Antibody variants against a Bacillus HTH arsR-type domain-containing protein

The target is an HTH arsR-type domain-containing protein from Bacillus: MTNTFYTETNELERAAEILRVLAHPARLQIVHLLIKKKSLHVFELQKSLSMLQVTVSQHLNKMRSHRVVSYERKGTEIHYRVDDEQVKKTVKVLIG

The starting antibody Fv, numbered sequentially along each chain, is: VH: QITLKESGPTLVKPTQTLTLTCTFSGFSLSNSEVVVSWIRQPPGKALEWLASINSEDMKEYNPSLKSRLTVTKDTSKNQVVLTMTNMDPVDTATYYCARNYKRATDYWGQGTLVTVSS VL: DIQMTQSPSSLSTSVGDRVTITCRASQDISDFLAWYQQKPGKAPKLLIYDATKLQSGVASRFSGSGSGTDFTFTISSLQPEDVATYFCQQMFTDVFTFGQGTKLEIK

The two are predicted to dock like this:
């Protein structure tokens, strides 16, 4: 029998991980835009946020490695999105 | 104030390796919005971007020169180092280091002329 | 990588004249375009960033316009001190490409 309170260490560690990754203005902007637009290519993020490609890619790599964003291949293109419901709810509470 | 200064040899023989150091002040490469670039300009010719490095050690190189270029940094010393192998007389140019911030190259070093000759 | 085609390659005009220089990118770079002034023996100086925004401390006679692939740099009234070479640069991709430059002279 699993008790959510006694498995809390993993849940707290995941929550802290999400918060550490979101604790950057650029990453919040990227996630907010991905939530609103559903799915975007790196170039779309770059244009909308007025960021250098290396800056967007750096943040996306960090967020992907912590599963804050996910991606899918559409032919030769990679499109990013946010699938984690805790991430979506957290960002909605903080910035709408 | 923000400054950048290039240092290294001004004369290099063909086939030798050029090593240039950019020492900067007034900003830090710990800032994730900052990139440092190397750019060269042959006498009377256009600017040619060579390499860039950011706070997370992400590096990019001019594709036509990539096999000859290495860029490294030492954030604690406020230094970026460019190494270019197998120098040739056509590589004679003024070499600049520069800061990229907010999608512009806003501060440039004074440049150092490197002559490649026997 | 992105090709930046700048025109004209040289320009000779009179003090007080309006100067227009164009830059064309081989693909859409949004507004990731900057303009630089370079005087002989000196490093380039940033004039315009984000295609249209004037850098702090730069005279208001300088302006930029455009988005996407076609960009224009304008000096509204040429001054003697504006004799220089002008470059555009794209920073949309990680290969920061320069235009070949426009040499501006006074007749």
């Amino acid at each position: 029998m699993t008790n959510t309170f006694y498995t809390e260490t993993n849940e707290l560690e995941r929550a802290a991980e999400i918060l550490r990754v979101l604790a950057h203005p650029a990453r919040l902007q990227i996630v907010h835009l991905l939530i609103k637009k559903k799915s975007l290519h790196v170039f779309e993020l770059q244009k909308s946020l007025s960021m250098l490609q290396v800056t967007v890619s750096q943040h996306l790599n960090k967020m992907r490695s912590h599963r804050v964003v996910s991606y899918e291949r559409k032919g030769t293109e990679i499109h990013y999105r946010v699938d984690d419901e805790q991430v979506k709810k957290t960002v909605k509470v903080l910035i709408g | 104030q923000i400054t950048l200064k290039e240092s290294g040899p001004t004369l290099v023989k063909p086939t030798q390796t050029l090593t240039l150091t950019c020492t900067f002040s007034g900003f830090s490469l710990s800032n994730s919005e900052v990139v440092v670039s190397w750019i060269r300009q042959p006498p009377g010719k256009a600017l040619e971007w060579l390499a860039s490095i950011n706070s997370e050690d992400m590096k990019e190189y001019n594709p036509s020169l990539k096999s000859r270029l290495t860029v490294t940094k030492d954030t604690s010393k406020n230094q970026v180092v460019l190494t270019m192998t197998n120098m040739d007389p056509v590589d004679t140019a003024t070499y600049y280091c520069a800061r990229n911030y907010k999608r512009a190259t806003d501060y440039w070093g004074q440049g150092t002329l490197v002559t490649v000759s026997s | 990588d992105i090709q930046m085609t700048q025109s004209p390659s040289s320009l000779s005009t009179s003090v007080g004249d309006r100067v227009t220089i164009t830059c064309r990118a081989s693909q859409d770079i949004s507004d990731f375009l900057a303009w630089y002034q370079q005087k002989p023996g000196k490093a380039p100086k940033l004039l315009i960033y984000d295609a249209t925004k004037l850098q702090s401390g730069v005279a208001s006679r300088f302006s930029g316009s455009g988005s996407g692939t076609d960009f224009t740099f304008t000096i509204s009234s040429l001054q003697p001190e504006d004799v220089a070479t002008y470059f555009c640069q794209q920073m949309f991709t990680d290969v920061f490409t320069f235009g070949q430059g426009t040499k501006l002279e006074i007749k």

All structures and changes in binding described here are computed predictions, not measurements.

1. The first variant carries H:S32D (H: and L: mark the antibody's heavy and light chains, and target residues have no prefix). H:Ser32, in CDR-H1, only grazes His24, Thr55 and Gln58. Following the mutation, the complex is predicted to be more stable. H:Asp32 forms a hydrogen bond to His24, probably because its carboxylate reaches farther than a serine hydroxyl and is a good acceptor. This variant becomes the reference, the best design so far, on which further mutations are made.

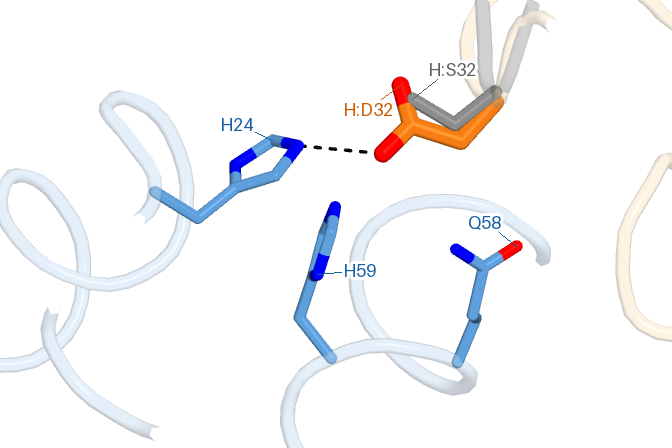
H:S32D, with the old side chain in gray, the new one in orange, and target His24, Gln58 and His59 in blue. In every panel, a dashed line is a polar contact in that particular model; the text follows the consensus of the predictions, so the two can differ.

2. H:E56Y replaces a CDR-H2 glutamate that rests against Gln58. The predicted effect on binding is strongly negative, and the reference is unchanged. The variant cannot be placed reliably on the target, so its contacts are unknown. Either the bulky ring or the loss of charge could be responsible.

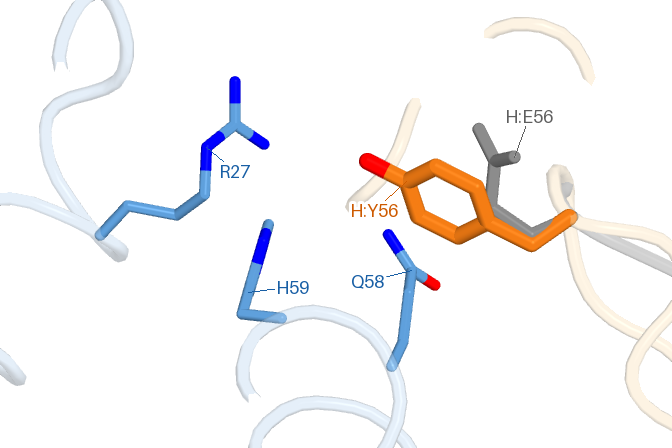
H:E56Y overlaid on the reference pose, near target Arg27, Gln58 and His59.

3. H:D32S + H:R103M changes the aspartate bonded to His24 and a CDR-H3 arginine lying against Ser50 and Leu52. Engineered into the reference, the pair greatly loosens predicted binding and is dropped. No dependable binding geometry emerges. Returning to serine presumably gives up the gain of variant 1, so the cost of the methionine cannot be judged separately.

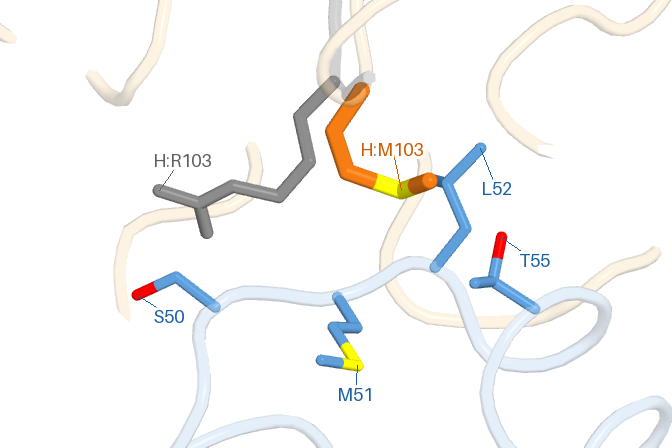
H:R103M overlaid on the reference pose, near target Ser50, Met51 and Leu52.

4. H:R103F alone puts an aromatic ring in place of the arginine beside Ser50 and Leu52. Where this mutation is made, predicted affinity falls steeply, and the arginine stays. The modelled complex is too uncertain to read. In the starting design, H:Arg103 also donates hydrogen bonds to Ser50, which phenylalanine and methionine cannot do, so this site may need more than hydrophobic contact.

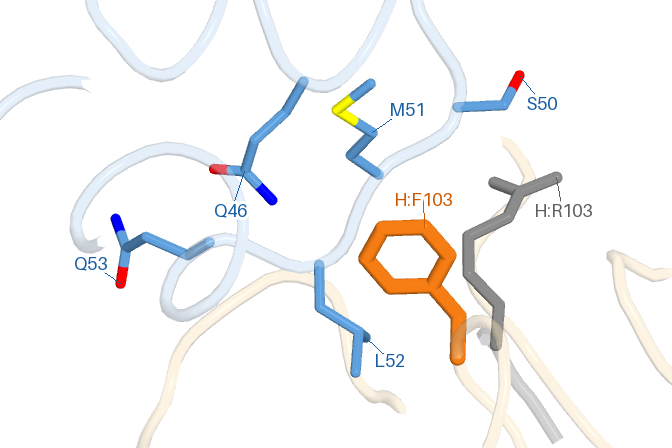
H:R103F overlaid on the reference pose, near target Ser50, Met51 and Leu52.

5. H:N54Y + L:F96M alters a CDR-H2 asparagine that hydrogen-bonds to Gln58 and a CDR-L3 phenylalanine that contacts Leu52. Following these mutations, the modelled complex is much less stable, and neither is kept. The antibody has no well-defined placement. Tyrosine may be too large to reproduce the asparagine's bond, but either mutation could account for the loss.

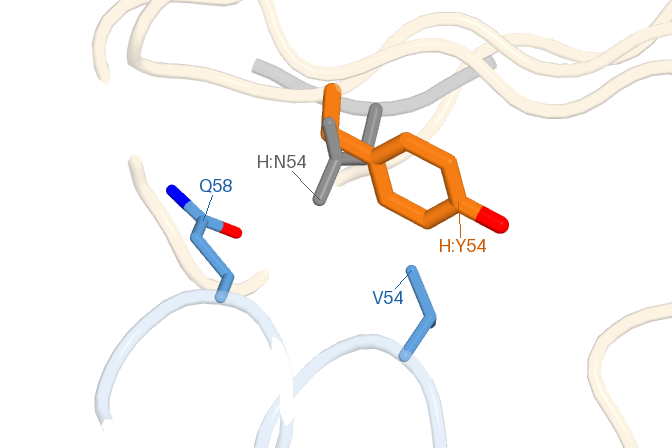
H:N54Y with target Val54 and Gln58.

6. L:M91L + L:F96Y changes two CDR-L3 residues that both press against Leu52. The computed effect on binding is positive, and the double mutant becomes the reference. L:Leu91 now just brushes Leu52, while L:Tyr96 lightly touches Leu52 and Val54. These lighter contacts do not explain the gain, and neither mutation can be credited alone.

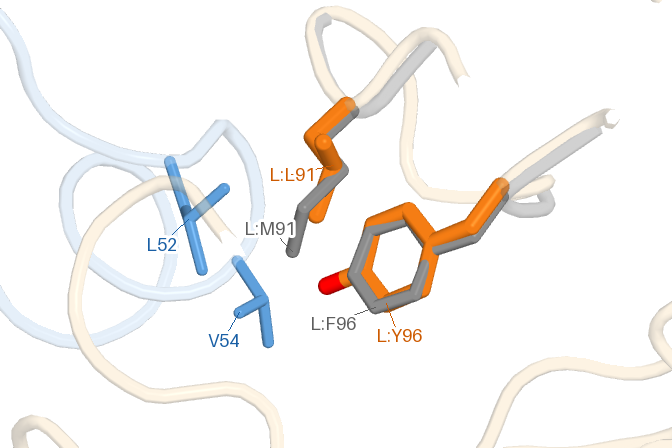
L:M91L + L:F96Y with target Leu52 and Val54.

7. L:D28I replaces the CDR-L1 aspartate that forms a salt bridge with Lys47. Engineered into the reference, it is predicted to loosen binding sharply and is discarded. No trustworthy structure of the complex results. Isoleucine cannot pair with the lysine's positive charge, which suggests that the salt bridge is an important anchor.

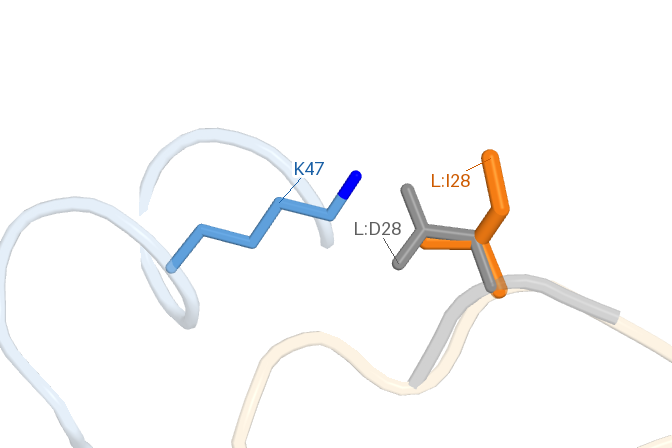
L:D28I overlaid on the reference pose, near target Lys47.

8. H:E56L + H:K102R changes the glutamate against Gln58 and a CDR-H3 lysine that scarcely reaches Leu52. Where both are made, expected affinity drops a long way, and the reference stands. The new contacts cannot be assigned with confidence. Exchanging an acid for leucine is chemically the larger change, although this pair alone cannot show which mutation matters.

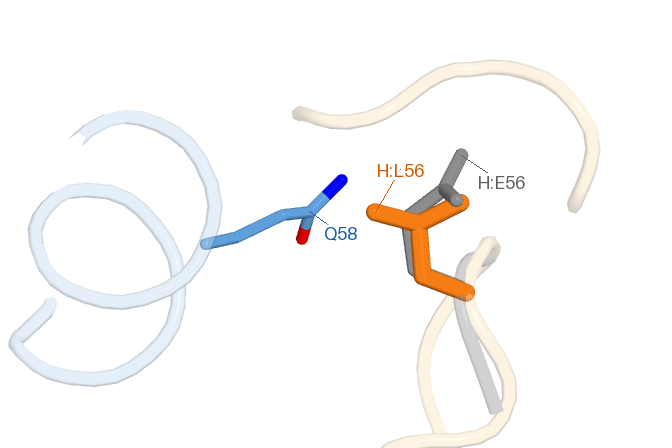
H:E56L with target Gln58.

9. L:T93N alters a CDR-L3 threonine in marginal contact with Gln53. Following the mutation, the complex is predicted to be less stable, so threonine remains. Asparagine touches Gln53 just as lightly, and the contacts leave the loss unexplained.

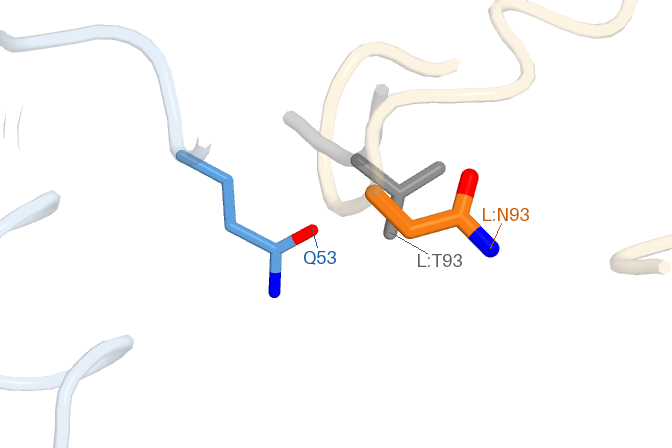
L:T93N with target Gln53.

10. H:D32Y + L:S30G replaces the hydrogen-bond partner of His24 and a CDR-L1 serine that sits against Lys47. The modelled effect on binding is strongly negative, and the pair is set aside. No reliable pose is found. Losing the carboxylate may weaken one contact while glycine removes another and makes its loop more flexible, but their shares are unknown.

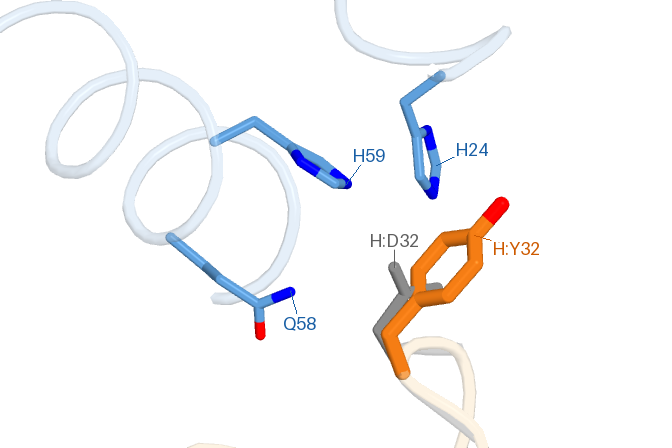
H:D32Y overlaid on the reference pose, near target His24, Gln58 and His59.

11. L:F92T changes a CDR-L3 phenylalanine that lies across Phe43, Gln46 and Lys47 and hydrogen-bonds to Gln46 through its backbone. Engineered into the reference, it greatly loosens computed binding and is not retained. The antibody's position becomes uncertain. Threonine is probably too small to cover the stretch of helix that the aromatic ring spans.

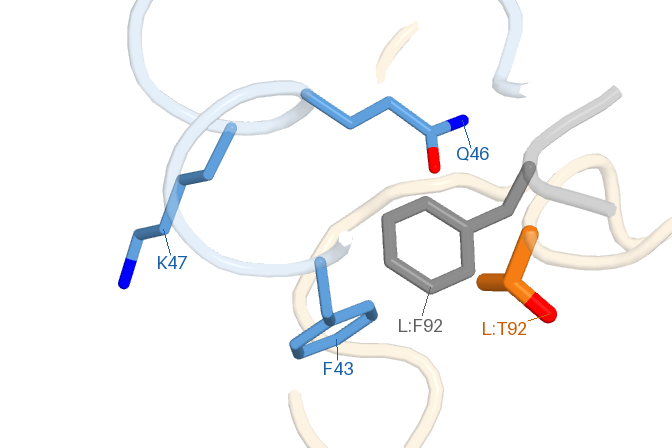
L:F92T with target Phe43, Gln46 and Lys47.

12. H:E56L now appears alone, replacing the glutamate next to Gln58. Where it is made, predicted affinity falls sharply, and the reference is kept. Again no convincing pose emerges. Leucine therefore suffices for a loss like that of variant 8, which suggests that a hydrophobic side chain suits this position poorly.

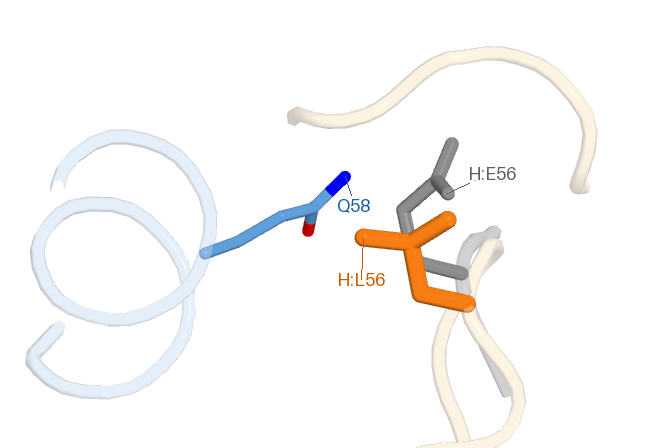
H:E56L as a single mutation, with target Gln58.

13. H:E56Q exchanges the same glutamate, in contact with Gln58, for a neutral amide of nearly identical shape. Following the mutation, the modelled complex is far less stable, and glutamate stays. Glutamine still rests against Gln58, so that contact is not enough. Tyrosine, leucine and glutamine all remove the negative charge, making electrostatics the likely common cause, although H:Glu56 shows no salt bridge.

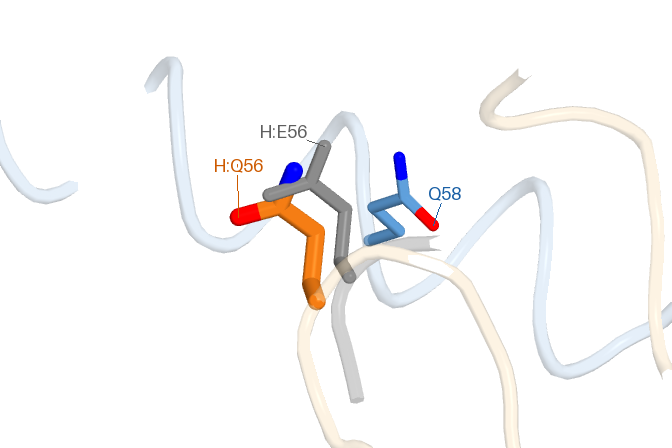
H:E56Q with target Gln58.

14. H:N100I changes a CDR-H3 asparagine that has no consistent contact with the target. The predicted effect on binding is positive, and this variant becomes the reference. H:Ile100 makes glancing contact with Leu52. A hydrophobic neighbor may suit that leucine, but the contact is so light that an effect on loop shape is also plausible.

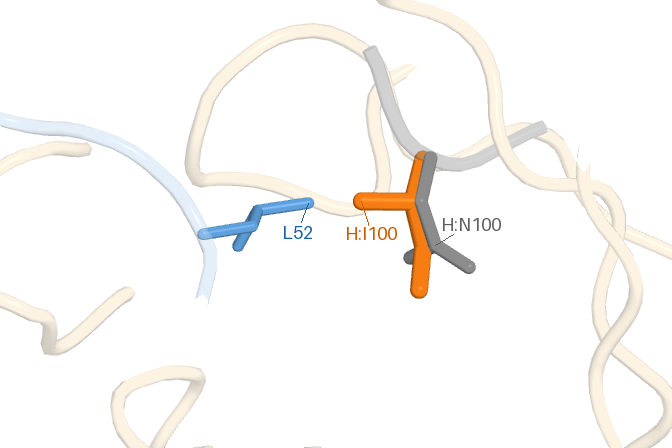
H:N100I with target Leu52.

15. L:T93S removes a methyl group from the threonine that skims Gln53. Engineered into the reference, it roughly preserves predicted binding and, lacking an advantage, is not adopted. Serine keeps the same faint contact. Taken with variant 9, this suggests that a small hydroxyl side chain fits here better than an amide.

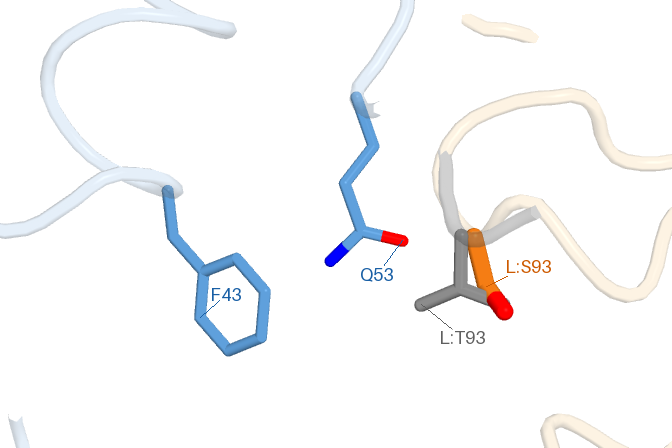
L:T93S with target Phe43 and Gln53.

16. H:D32S + H:M58A shortens the aspartate bonded to His24 and a CDR-H2 methionine that, in the current reference, lies along Val54, Ser57 and Gln58. Where both are made, expected affinity slips, and neither is carried forward. H:Ser32 has no persistent contact, H:Ala58 hardly reaches Val54 and Gln58, and H:Arg103 loses its hydrogen bond to the Ser50 backbone. Any of these losses could contribute.

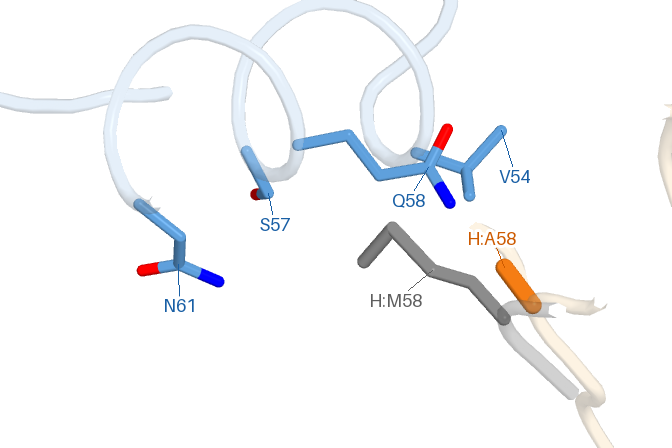
H:M58A with target Val54, Ser57, Gln58 and Asn61.

17. H:D32F + L:T93I puts hydrophobic residues in place of the aspartate bonded to His24 and the threonine grazing Gln53. Following these mutations, the computed complex is much less stable, and the reference stands. The antibody shifts, with H:Phe32 against His24, Pro25, Ala26 and Met51, and L:Ile93 against Gln53. H:Glu56 gains a hydrogen bond to His24, H:Glu60 meets Val54, and L:Tyr96 settles onto Leu52. However, the salt bridge from L:Asp28 to Lys47 disappears, as do the bond from H:Arg103 to the Ser50 backbone and the contact of H:Met58 with Ser57. The added packing apparently fails to repay these losses.

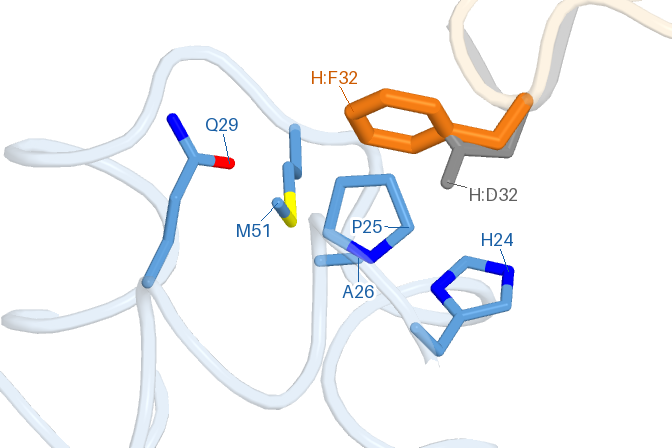
H:D32F, with the reference overlaid on the variant's pose, near target His24, Pro25, Ala26 and Met51.

18. H:D32Y alone replaces the aspartate that hydrogen-bonds to His24. The predicted effect on binding is negative, so aspartate is retained. Tyrosine leans on His24 and Thr55 without forming that bond. As in variant 17, H:Met58 loses Ser57 and H:Arg103 loses its bond to the Ser50 backbone, suggesting that a large ring here disturbs other parts of the interface.

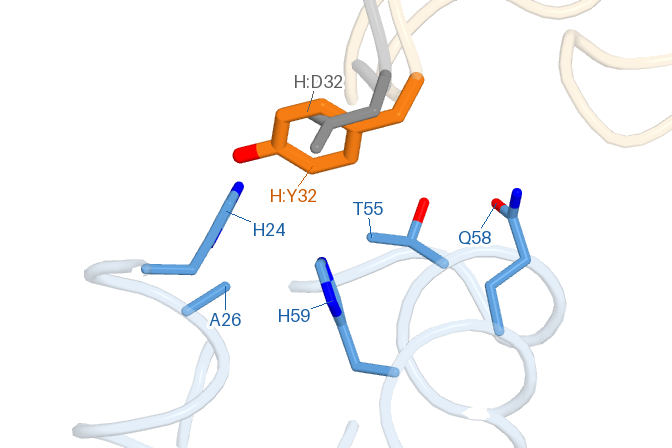
H:D32Y with target His24, Thr55 and Gln58.

The best design overall is variant 14, which carries H:S32D + H:N100I + L:M91L + L:F96Y. It is predicted to bind far better than the starting antibody, and its interface is modelled with confidence.

Its sequence is: VH: QITLKESGPTLVKPTQTLTLTCTFSGFSLSNDEVVVSWIRQPPGKALEWLASINSEDMKEYNPSLKSRLTVTKDTSKNQVVLTMTNMDPVDTATYYCARIYKRATDYWGQGTLVTVSS VL: DIQMTQSPSSLSTSVGDRVTITCRASQDISDFLAWYQQKPGKAPKLLIYDATKLQSGVASRFSGSGSGTDFTFTISSLQPEDVATYFCQQLFTDVYTFGQGTKLEIK

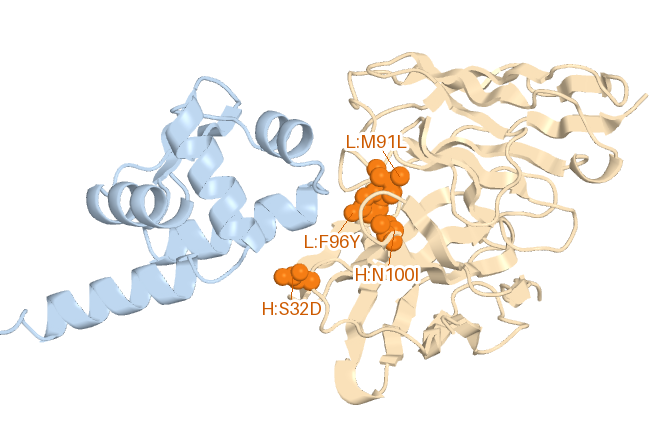
The final complex, with the target in pale blue, the antibody in pale orange and the mutated side chains as orange spheres.

Against this target, the predictions favor three acidic side chains: H:Asp32 to hydrogen-bond with His24, H:Glu56 beside Gln58, and L:Asp28 to pair with Lys47. They also favor the aromatic ring of L:Phe92 across Phe43, Gln46 and Lys47, and the long hydrogen-bond donor H:Arg103 at Ser50. H:Asn54 bonds to Gln58, H:Met58 covers the same helix and L:Ser30 adjoins Lys47, although these three are changed only in pairs. L:Phe32, against Gln46, Ser50 and Met51, and L:Asp94, bonded to Gln53 and Val54, complete the interface but are never varied. Around Leu52, the preference is for hydrophobic H:Ile100 and for L:Leu91 together with L:Tyr96, while L:93 accepts threonine or serine. The predictions argue against neutralizing the three acids, shrinking L:Phe92, or trading the polar groups at H:32 and H:103 for aromatic bulk.